The target is TnpB, the accessory protein of an IS66 family insertion sequence element from Alphaproteobacteria; the sequence may be one domain of it.

Target sequence: MLMPSQGVRILVATRPVDFRKGHDGLASMVQSALAQDPFTGTVFVFRAKRADRMKILFWDGSGLVMTYKRLEKNSFIWPAIRDGVITLNSPQFEALFAGLDWRRVRSLEPRRPAAAE

The binder is an antibody Fv with a heavy chain variable domain (HC) and a light chain variable domain (LC).

Starting sequence: VH: QVQLQETGGGLVQPGASMKLSCKASGFTFTGYTLYWVRQRPGQGLEWVAWINLMDGDDDYNDKVKGRATITRDTSSNTAYLQMSSLTSEDTAVYYCARMNSALDYWGQGTTVTVSS VL: DIVLTQTPLTLPVSPGQRATISCRASQSLLYLNINLLQWYQQKPGQPPKLLVYWANKLQSGVPARFSGSGSGTDFTLTIHPVEPEDFATYFCQQDYTLSDTFGGGTKLEIK

Residues are numbered sequentially along each chain as shown, not by an antibody scheme. The structures and verdicts below are computed: each reflects how a structure prediction model sees the interface, and none is a laboratory measurement.

The site centers on a target loop, R15 to G22, that runs into a helix holding H23, D24, G25, S28, M29, S32 and A33. Strand residues R53, K55, M66, Y68 and R70 lie alongside. Much of this surface is positively charged, with some acidic and greasy spots between. In the starting model, HC covers R20, the G22 to G25 turn and the strands, while LC covers R15, the helix and the other side of R20. HC D55 and D57 pair with R53, and LC D95 and D100 pair with K21 and R20.

Each variant is compared with the parent sequence, meaning the best design so far. A replacement is carried forward only when its variant becomes the new parent.

**Variant 1: HC T33D and HC N100R**

With HC T33D and N100R, binding is predicted to come out much weaker than for the parent sequence, which stays in place. In the parent, T33 (CDR-H1) packs against R20 and its side chain hydrogen bonds to that residue's backbone. N100 (CDR-H3) sits on G22 and D24 and bonds to the backbone of D24 and G25. Neither new side chain is placed reliably, so the contacts show only what is at stake. Arginine's positive charge may suit a neighborhood containing R20 and K21 poorly, but the two replacements cannot be separated.

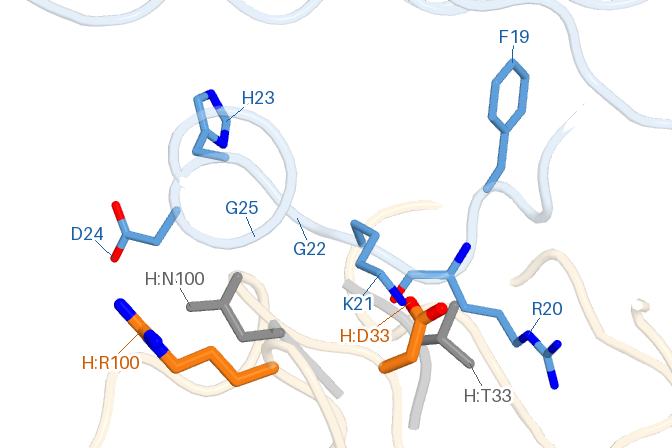
Close-up of HC T33D and N100R, with the old side chains in gray, the new ones in orange and target residues, including R20, G22 and D24, in blue. In every panel, a dashed line is a polar contact in that particular model; the text goes by what most predictions agree on, which may be fewer bonds.

**Variant 2: HC N100E**

Introduced into the binder, HC N100E gives a predicted affinity that is improved, and E100 enters the parent sequence. The residue keeps its backbone pairing with G22 and its packing on G22 and D24. Its side chain now bonds to the backbone of G22 as well as D24 and G25. It also brings a negative charge near that of D24, and some LC contacts with R15, M29 and A33 disappear. A likely reason for the net gain is that an acid suits the positive surroundings of R20 and K21, although no salt bridge to either appears.

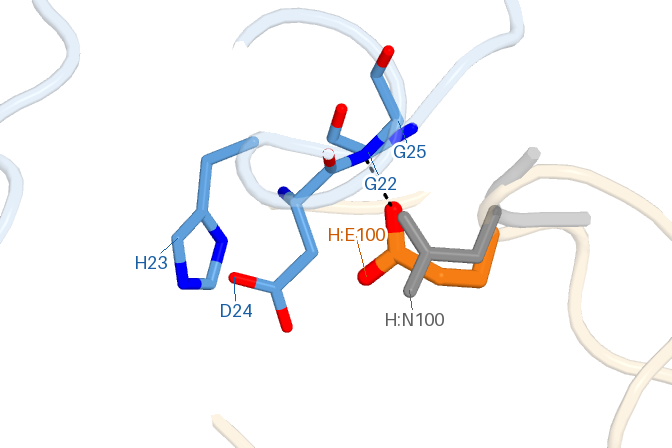
Close-up of HC N100E beside target residues G22, H23, D24 and G25.

**Variant 3: LC D100I**

The LC D100I variant looks like a much worse binder than the parent sequence in the prediction, so D100 is kept. This CDR-L3 aspartate forms a salt bridge with R20. Isoleucine has no charge to offer in return, which probably accounts for much of the loss, though the model does not settle on a position for it.

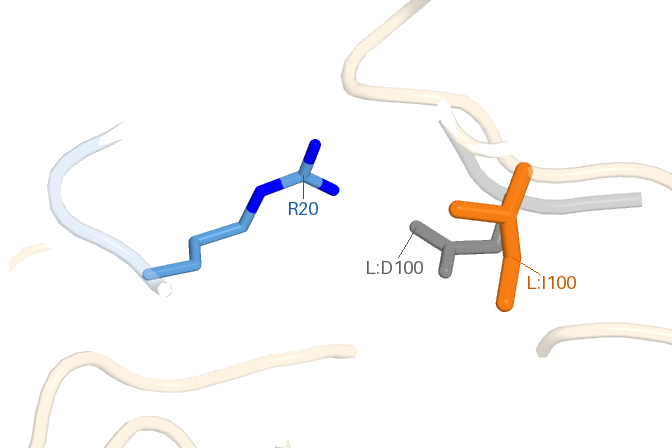
Close-up of LC D100I beside target residue R20.

**Variant 4: HC G31L, HC D55E and LC D100P**

When HC G31L, HC D55E and LC D100P are introduced together, the complex with the target is predicted to be much weaker, and the parent sequence is unchanged. G31 (CDR-H1) only grazes G22 and M66. D55 (CDR-H2) pairs with R53 and R70 and bonds to Y68, while LC D100 pairs with R20. None of the new side chains has a dependable placement. Proline, like isoleucine, removes the charge facing R20, a plausible contributor that this triple variant cannot isolate.

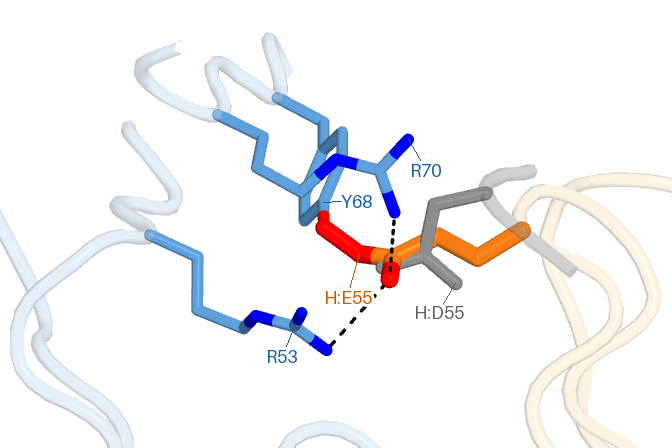
Close-up of HC D55E beside target residues R53, Y68 and R70.

**Variant 5: HC E100N, HC S101E and LC T97S**

The predicted change in binding for HC E100N, HC S101E and LC T97S is a decrease, and the parent sequence stays. N100 loses the backbone pairing with G22 and the packing on it. E101, also in CDR-H3, keeps its backbone bond to K21 and adds contacts with G25 and S28. LC S97 (CDR-L3) preserves the backbone bond to R20, and LC Y31 and L32 regain contacts with R15, M29 and A33. These additions do not offset the loss. Giving up the acid at HC 100 is a likely factor, since N100E alone is predicted to help.

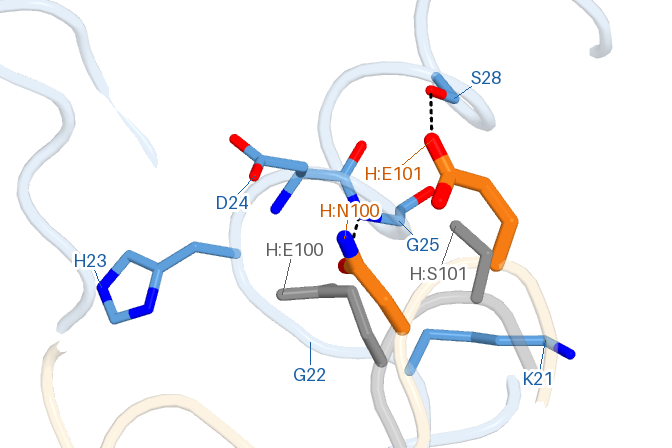
Close-up of HC E100N and S101E beside target residues including K21, G22, D24 and S28.

**Variant 6: LC T97S**

With LC T97S, binding is predicted to come out about equal to the parent sequence, which is retained. Position 97 meets R20 through the binder's own backbone, and that bond is present with either residue. This probably explains why exchanging one small hydroxyl side chain for another matters so little.

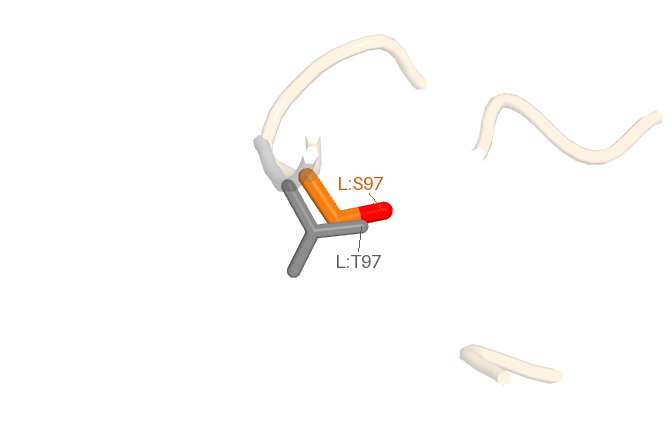
Close-up of LC T97S, with no target residue close enough to be drawn.

**Variant 7: HC G31Y, HC E100D and LC Q59A**

Introduced into the binder, HC G31Y, HC E100D and LC Q59A give a predicted affinity that is improved, and all three enter the parent sequence. Y31 packs on H23 and M66, where glycine offers almost nothing. D100 keeps the pairing with G22 and the negative charge, and its side chain now bonds to the backbone of H23, D24 and G25. LC position 59 (CDR-L2) has no steady target contact before or after. Elsewhere, HC Y32 gains packing on H23, and HC N52 a bond to the backbone of F19. The new aromatic surface at 31 is a reasonable explanation, but the three replacements are not tested apart.

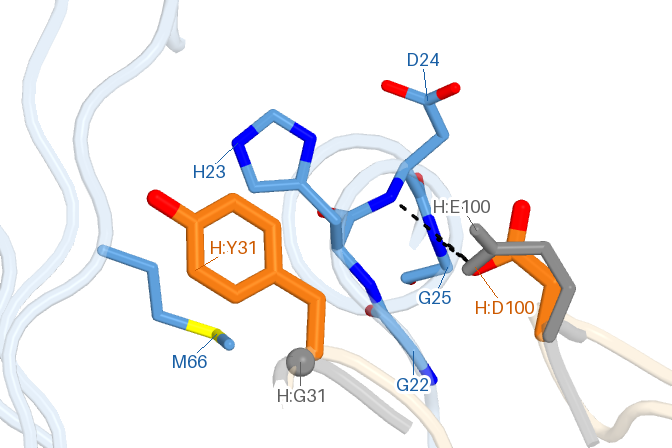
Close-up of HC G31Y and E100D beside target residues including G22, H23, D24 and M66.

**Variant 8: HC Y32D, LC L32E and LC D95N**

The variant with HC Y32D, LC L32E and LC D95N looks like a much worse binder than the parent sequence in the prediction, and none of its replacements is kept. HC Y32 (CDR-H1) packs on G22 and H23; aspartate there merely grazes G22. LC E32 (CDR-L1) gains a salt bridge with R15 but brings its charge near D83. LC N95 (CDR-L3) keeps its backbone bond to R20 yet loses the salt bridge with K21. HC M99 and S101 also lose their contacts with K21. The lost aromatic packing and the lost charge pair may together outweigh the new bridge.

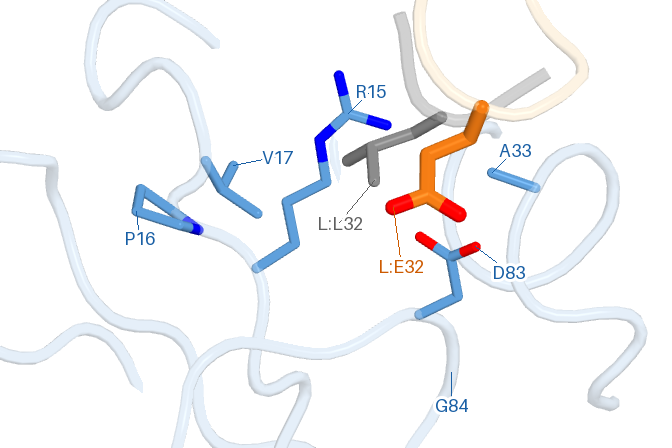
Close-up of LC L32E beside target residues including R15, A33 and D83.

**Variant 9: HC M99L and HC D100N**

When HC M99L and D100N are introduced, the complex with the target is predicted to be weaker, so the parent sequence stands. M99 (CDR-H3) packs on R20 and K21, and leucine holds only R20. N100 retains a single listed contact, a side chain bond to the backbone of G25. HC Y32 also loses H23, and HC D57 a salt bridge with R50, while LC Y31 gains R15 and M29. Loss of the negative charge at 100 is again a likely part of the cause, with the share due to leucine unknown.

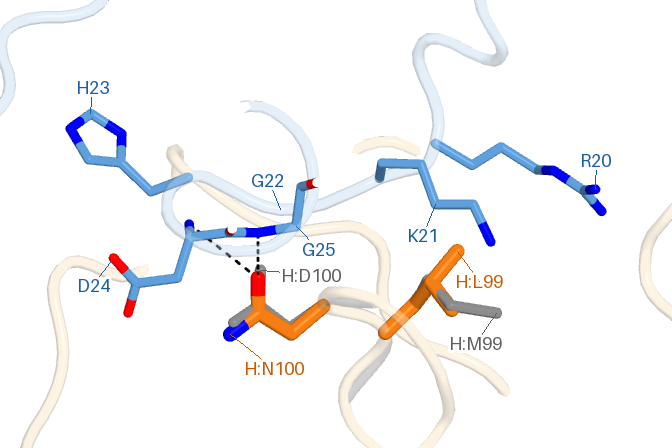
Close-up of HC M99L and D100N beside target residues including R20, K21, G22 and G25.

**Variant 10: HC D55E, HC D100E and LC K57R**

The predicted change in binding for HC D55E, HC D100E and LC K57R is a decrease, and the parent sequence remains. E55 keeps the salt bridge with R53 and the packing on Y68 but loses the hydrogen bond to Y68. E100 reproduces the contacts of D100. LC R57 (CDR-L2) bonds to S32, which lysine only brushes. HC Y31 loses M66, Y32 loses H23 and D57 loses R50. The longer side chain at 55 may fit Y68 less well, though the combination leaves this open.

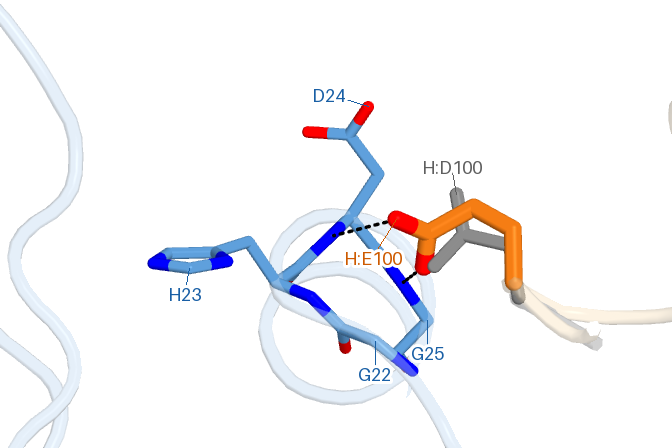
Close-up of HC D100E beside target residues G22, H23, D24 and G25.

**Variant 11: HC D100E, HC S101N and LC D100W**

With HC D100E, HC S101N and LC D100W, binding is predicted to come out much weaker than for the parent sequence, which is kept. The model commits to no arrangement for the three new side chains. At stake are HC D100's contacts along G22 to G25, the backbone bond from HC S101 to K21, and the salt bridge from LC D100 to R20. Tryptophan cannot replace that negative charge, a probable contributor among the three.

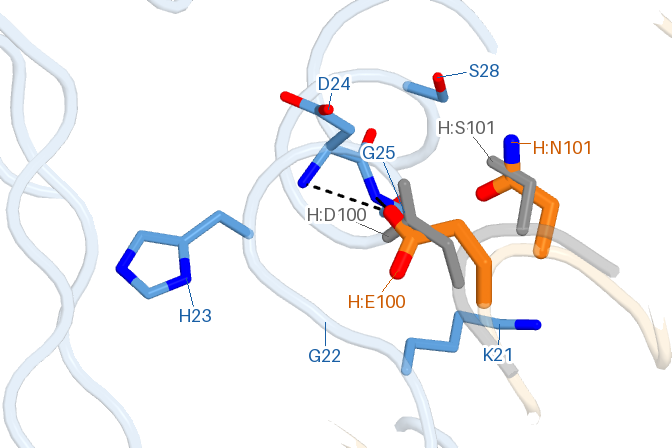
Close-up of HC D100E and S101N beside target residues including K21, G22, D24 and S28.

**Variant 12: HC S101N**

Introduced into the binder, HC S101N gives a predicted affinity that is compromised, and serine is retained. Position 101 in CDR-H3 bonds to K21 through the binder's backbone, and asparagine makes the same bond. The listed contacts therefore do not explain the loss.

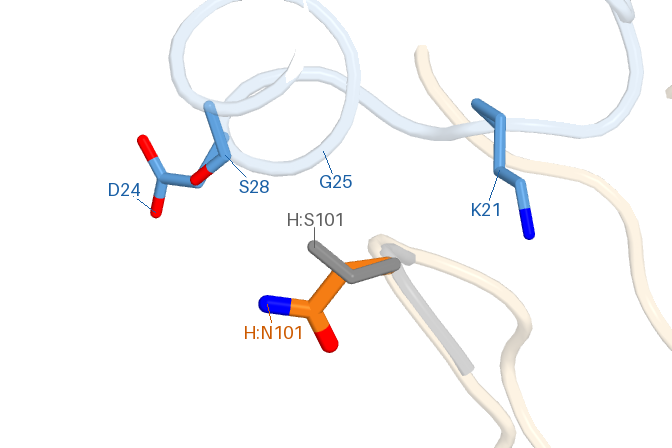
Close-up of HC S101N beside target residues K21, D24, G25 and S28.

**Variant 13: HC Y32T, HC T33F and HC D100T**

The variant with HC Y32T, T33F and D100T looks like a much worse binder than the parent sequence in the prediction, and nothing is carried forward. In the parent, Y32 packs on G22 and H23, T33 bonds to the backbone of R20, and D100 holds the G22 to G25 turn. All three replacements lack a trustworthy placement. Losing both an aromatic ring at 32 and an acid at 100 may well contribute, but no single replacement can be blamed.

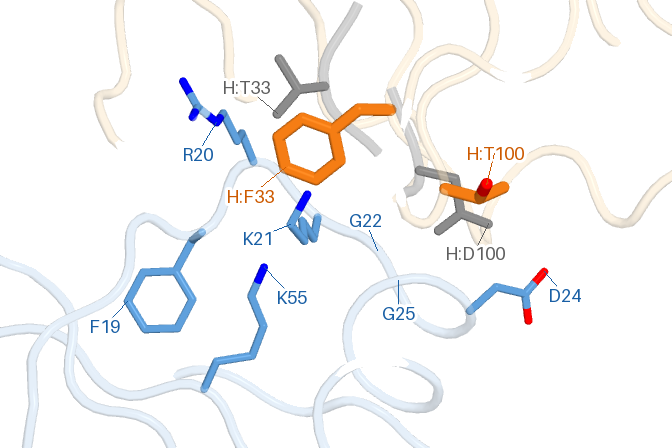
Close-up of HC T33F and D100T beside target residues including R20, G22, D24 and K55.

**Variant 14: HC S101N and LC Y53K**

When HC S101N and LC Y53K are introduced, the complex with the target is predicted to be much weaker, and the parent sequence is unchanged. Neither new side chain is positioned with any certainty. LC Y53, a framework residue, makes only slight contact with S28. Since S101N alone is predicted to cost less, the lysine appears to add to the damage, but the contacts do not show how.

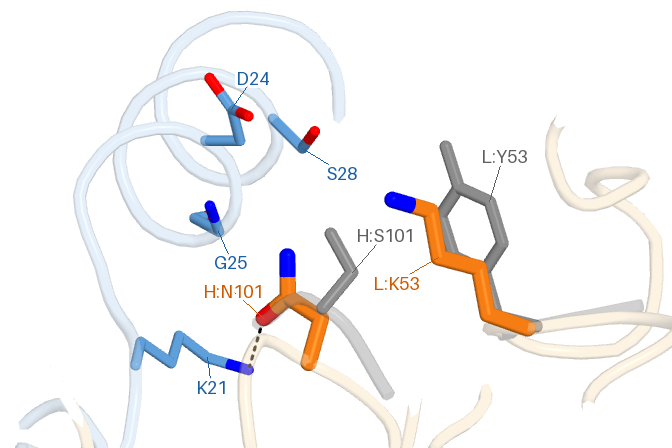
Close-up of HC S101N and LC Y53K beside target residues K21, D24, G25 and S28.

**Variant 15: HC N52D and LC L98P**

The predicted change in binding for HC N52D and LC L98P is an increase, and both enter the parent sequence. HC N52 (CDR-H2) bonds to the backbone of F19; D52 exchanges that for a salt bridge with K55. LC P98 (CDR-L3) barely meets R20, on which leucine packs. HC M54 gains packing on M66, while HC D100 loses its bond to the backbone of H23. The new pairing of opposite charges is the likeliest source of the gain, though the proline's share is untested.

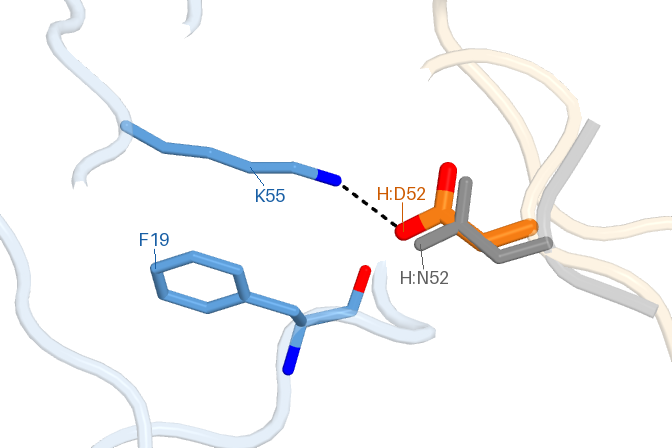
Close-up of HC N52D beside target residues F19 and K55.

**Variant 16: HC Y31D, HC M99S and HC S101L**

With HC Y31D, M99S and S101L, binding is predicted to come out much weaker than for the parent sequence, which stays. Y31 now pairs with H23 through its backbone, packs on H23 and M66, and bonds through its side chain to the backbone of M66. D31 keeps only the packing on M66. S99 bonds to the backbone of R20 but no longer packs on R20 or K21, and L101 packs on D24 and G25 while losing the backbone bond to K21. The D52 to K55 salt bridge also goes. Smaller, more polar side chains at 31 and 99 probably cover the target less well.

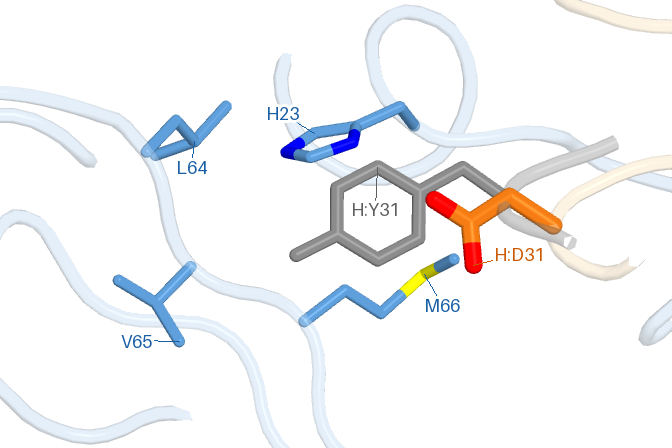
Close-up of HC Y31D beside target residues H23, L64, V65 and M66.

**Variant 17: HC Y31F, HC D57G and LC P98K**

Introduced into the binder, HC Y31F, HC D57G and LC P98K give a predicted affinity that is badly compromised, and the parent sequence is kept. F31 preserves the pairing with H23 and the packing on H23 and M66, but not the side chain bond to the backbone of M66. G57 (CDR-H2) gives up the salt bridge with R53. LC K98 gains a backbone bond to R20, and the D52 to K55 bridge is lost. Removing a negative charge that faces R53 is a likely contributor, with the other two replacements unresolved.

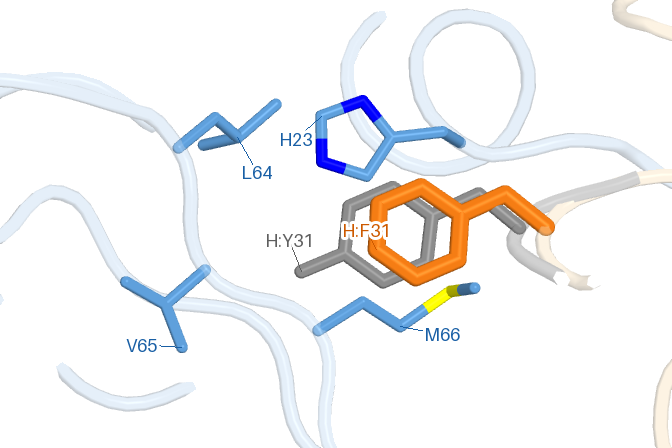
Close-up of HC Y31F beside target residues H23, L64, V65 and M66.

**The final design**

The best design overall is the parent sequence set by variant 15. It differs from the start by HC G31Y, N52D and N100D and LC Q59A and L98P, and is predicted to bind far better than the starting sequence.

Final sequence: VH: QVQLQETGGGLVQPGASMKLSCKASGFTFTYYTLYWVRQRPGQGLEWVAWIDLMDGDDDYNDKVKGRATITRDTSSNTAYLQMSSLTSEDTAVYYCARMDSALDYWGQGTTVTVSS VL: DIVLTQTPLTLPVSPGQRATISCRASQSLLYLNINLLQWYQQKPGQPPKLLVYWANKLASGVPARFSGSGSGTDFTLTIHPVEPEDFATYFCQQDYTPSDTFGGGTKLEIK

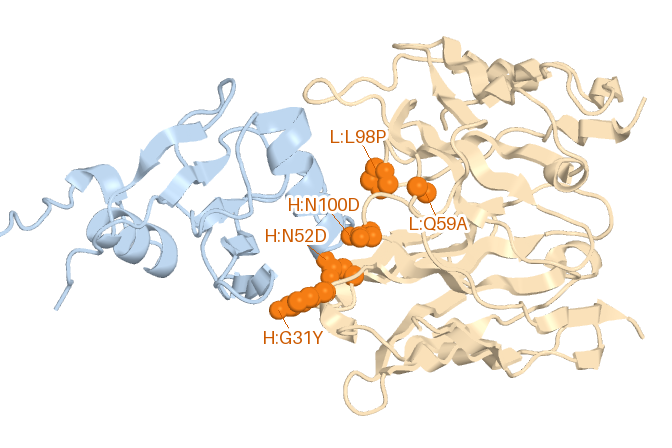
The whole final complex, with the target in pale blue, the binder in pale orange and the side chains that differ from the start as orange spheres.

**What this target wants from a binder**

The predictions favor negative charges set against the target's arginines and lysines. LC D100 facing R20 is the clearest case: isoleucine alone is costly, and proline and tryptophan appear only in much weaker combinations. HC D55 and D57 facing R53, HC D52 facing K55 and LC D95 facing K21 follow the same logic, though their replacements were tested only in company. At HC 55, even glutamate appears only in weaker variants, so aspartate is the safer choice.

HC 100, against the G22 to G25 turn, also favors an acid. Glutamate alone improves on asparagine, and aspartate belongs to the best design; arginine, asparagine and threonine all appear in weaker combinations.

HC 31 and 32 favor tyrosine, whose ring can cover H23 with M66 or G22. Aspartate at either position, threonine at 32, and leucine or phenylalanine at 31 occur only in much weaker variants, always with other changes. HC T33 and M99, which meet R20, are also best left alone on present evidence.

HC 101 favors serine, for reasons the contacts do not reveal. LC 97 tolerates serine in place of threonine, as expected where the backbone makes the bond. Above all, the predictions advise against removing an acid that faces a basic residue, or trading tyrosine at the H23 edge for a small or charged side chain.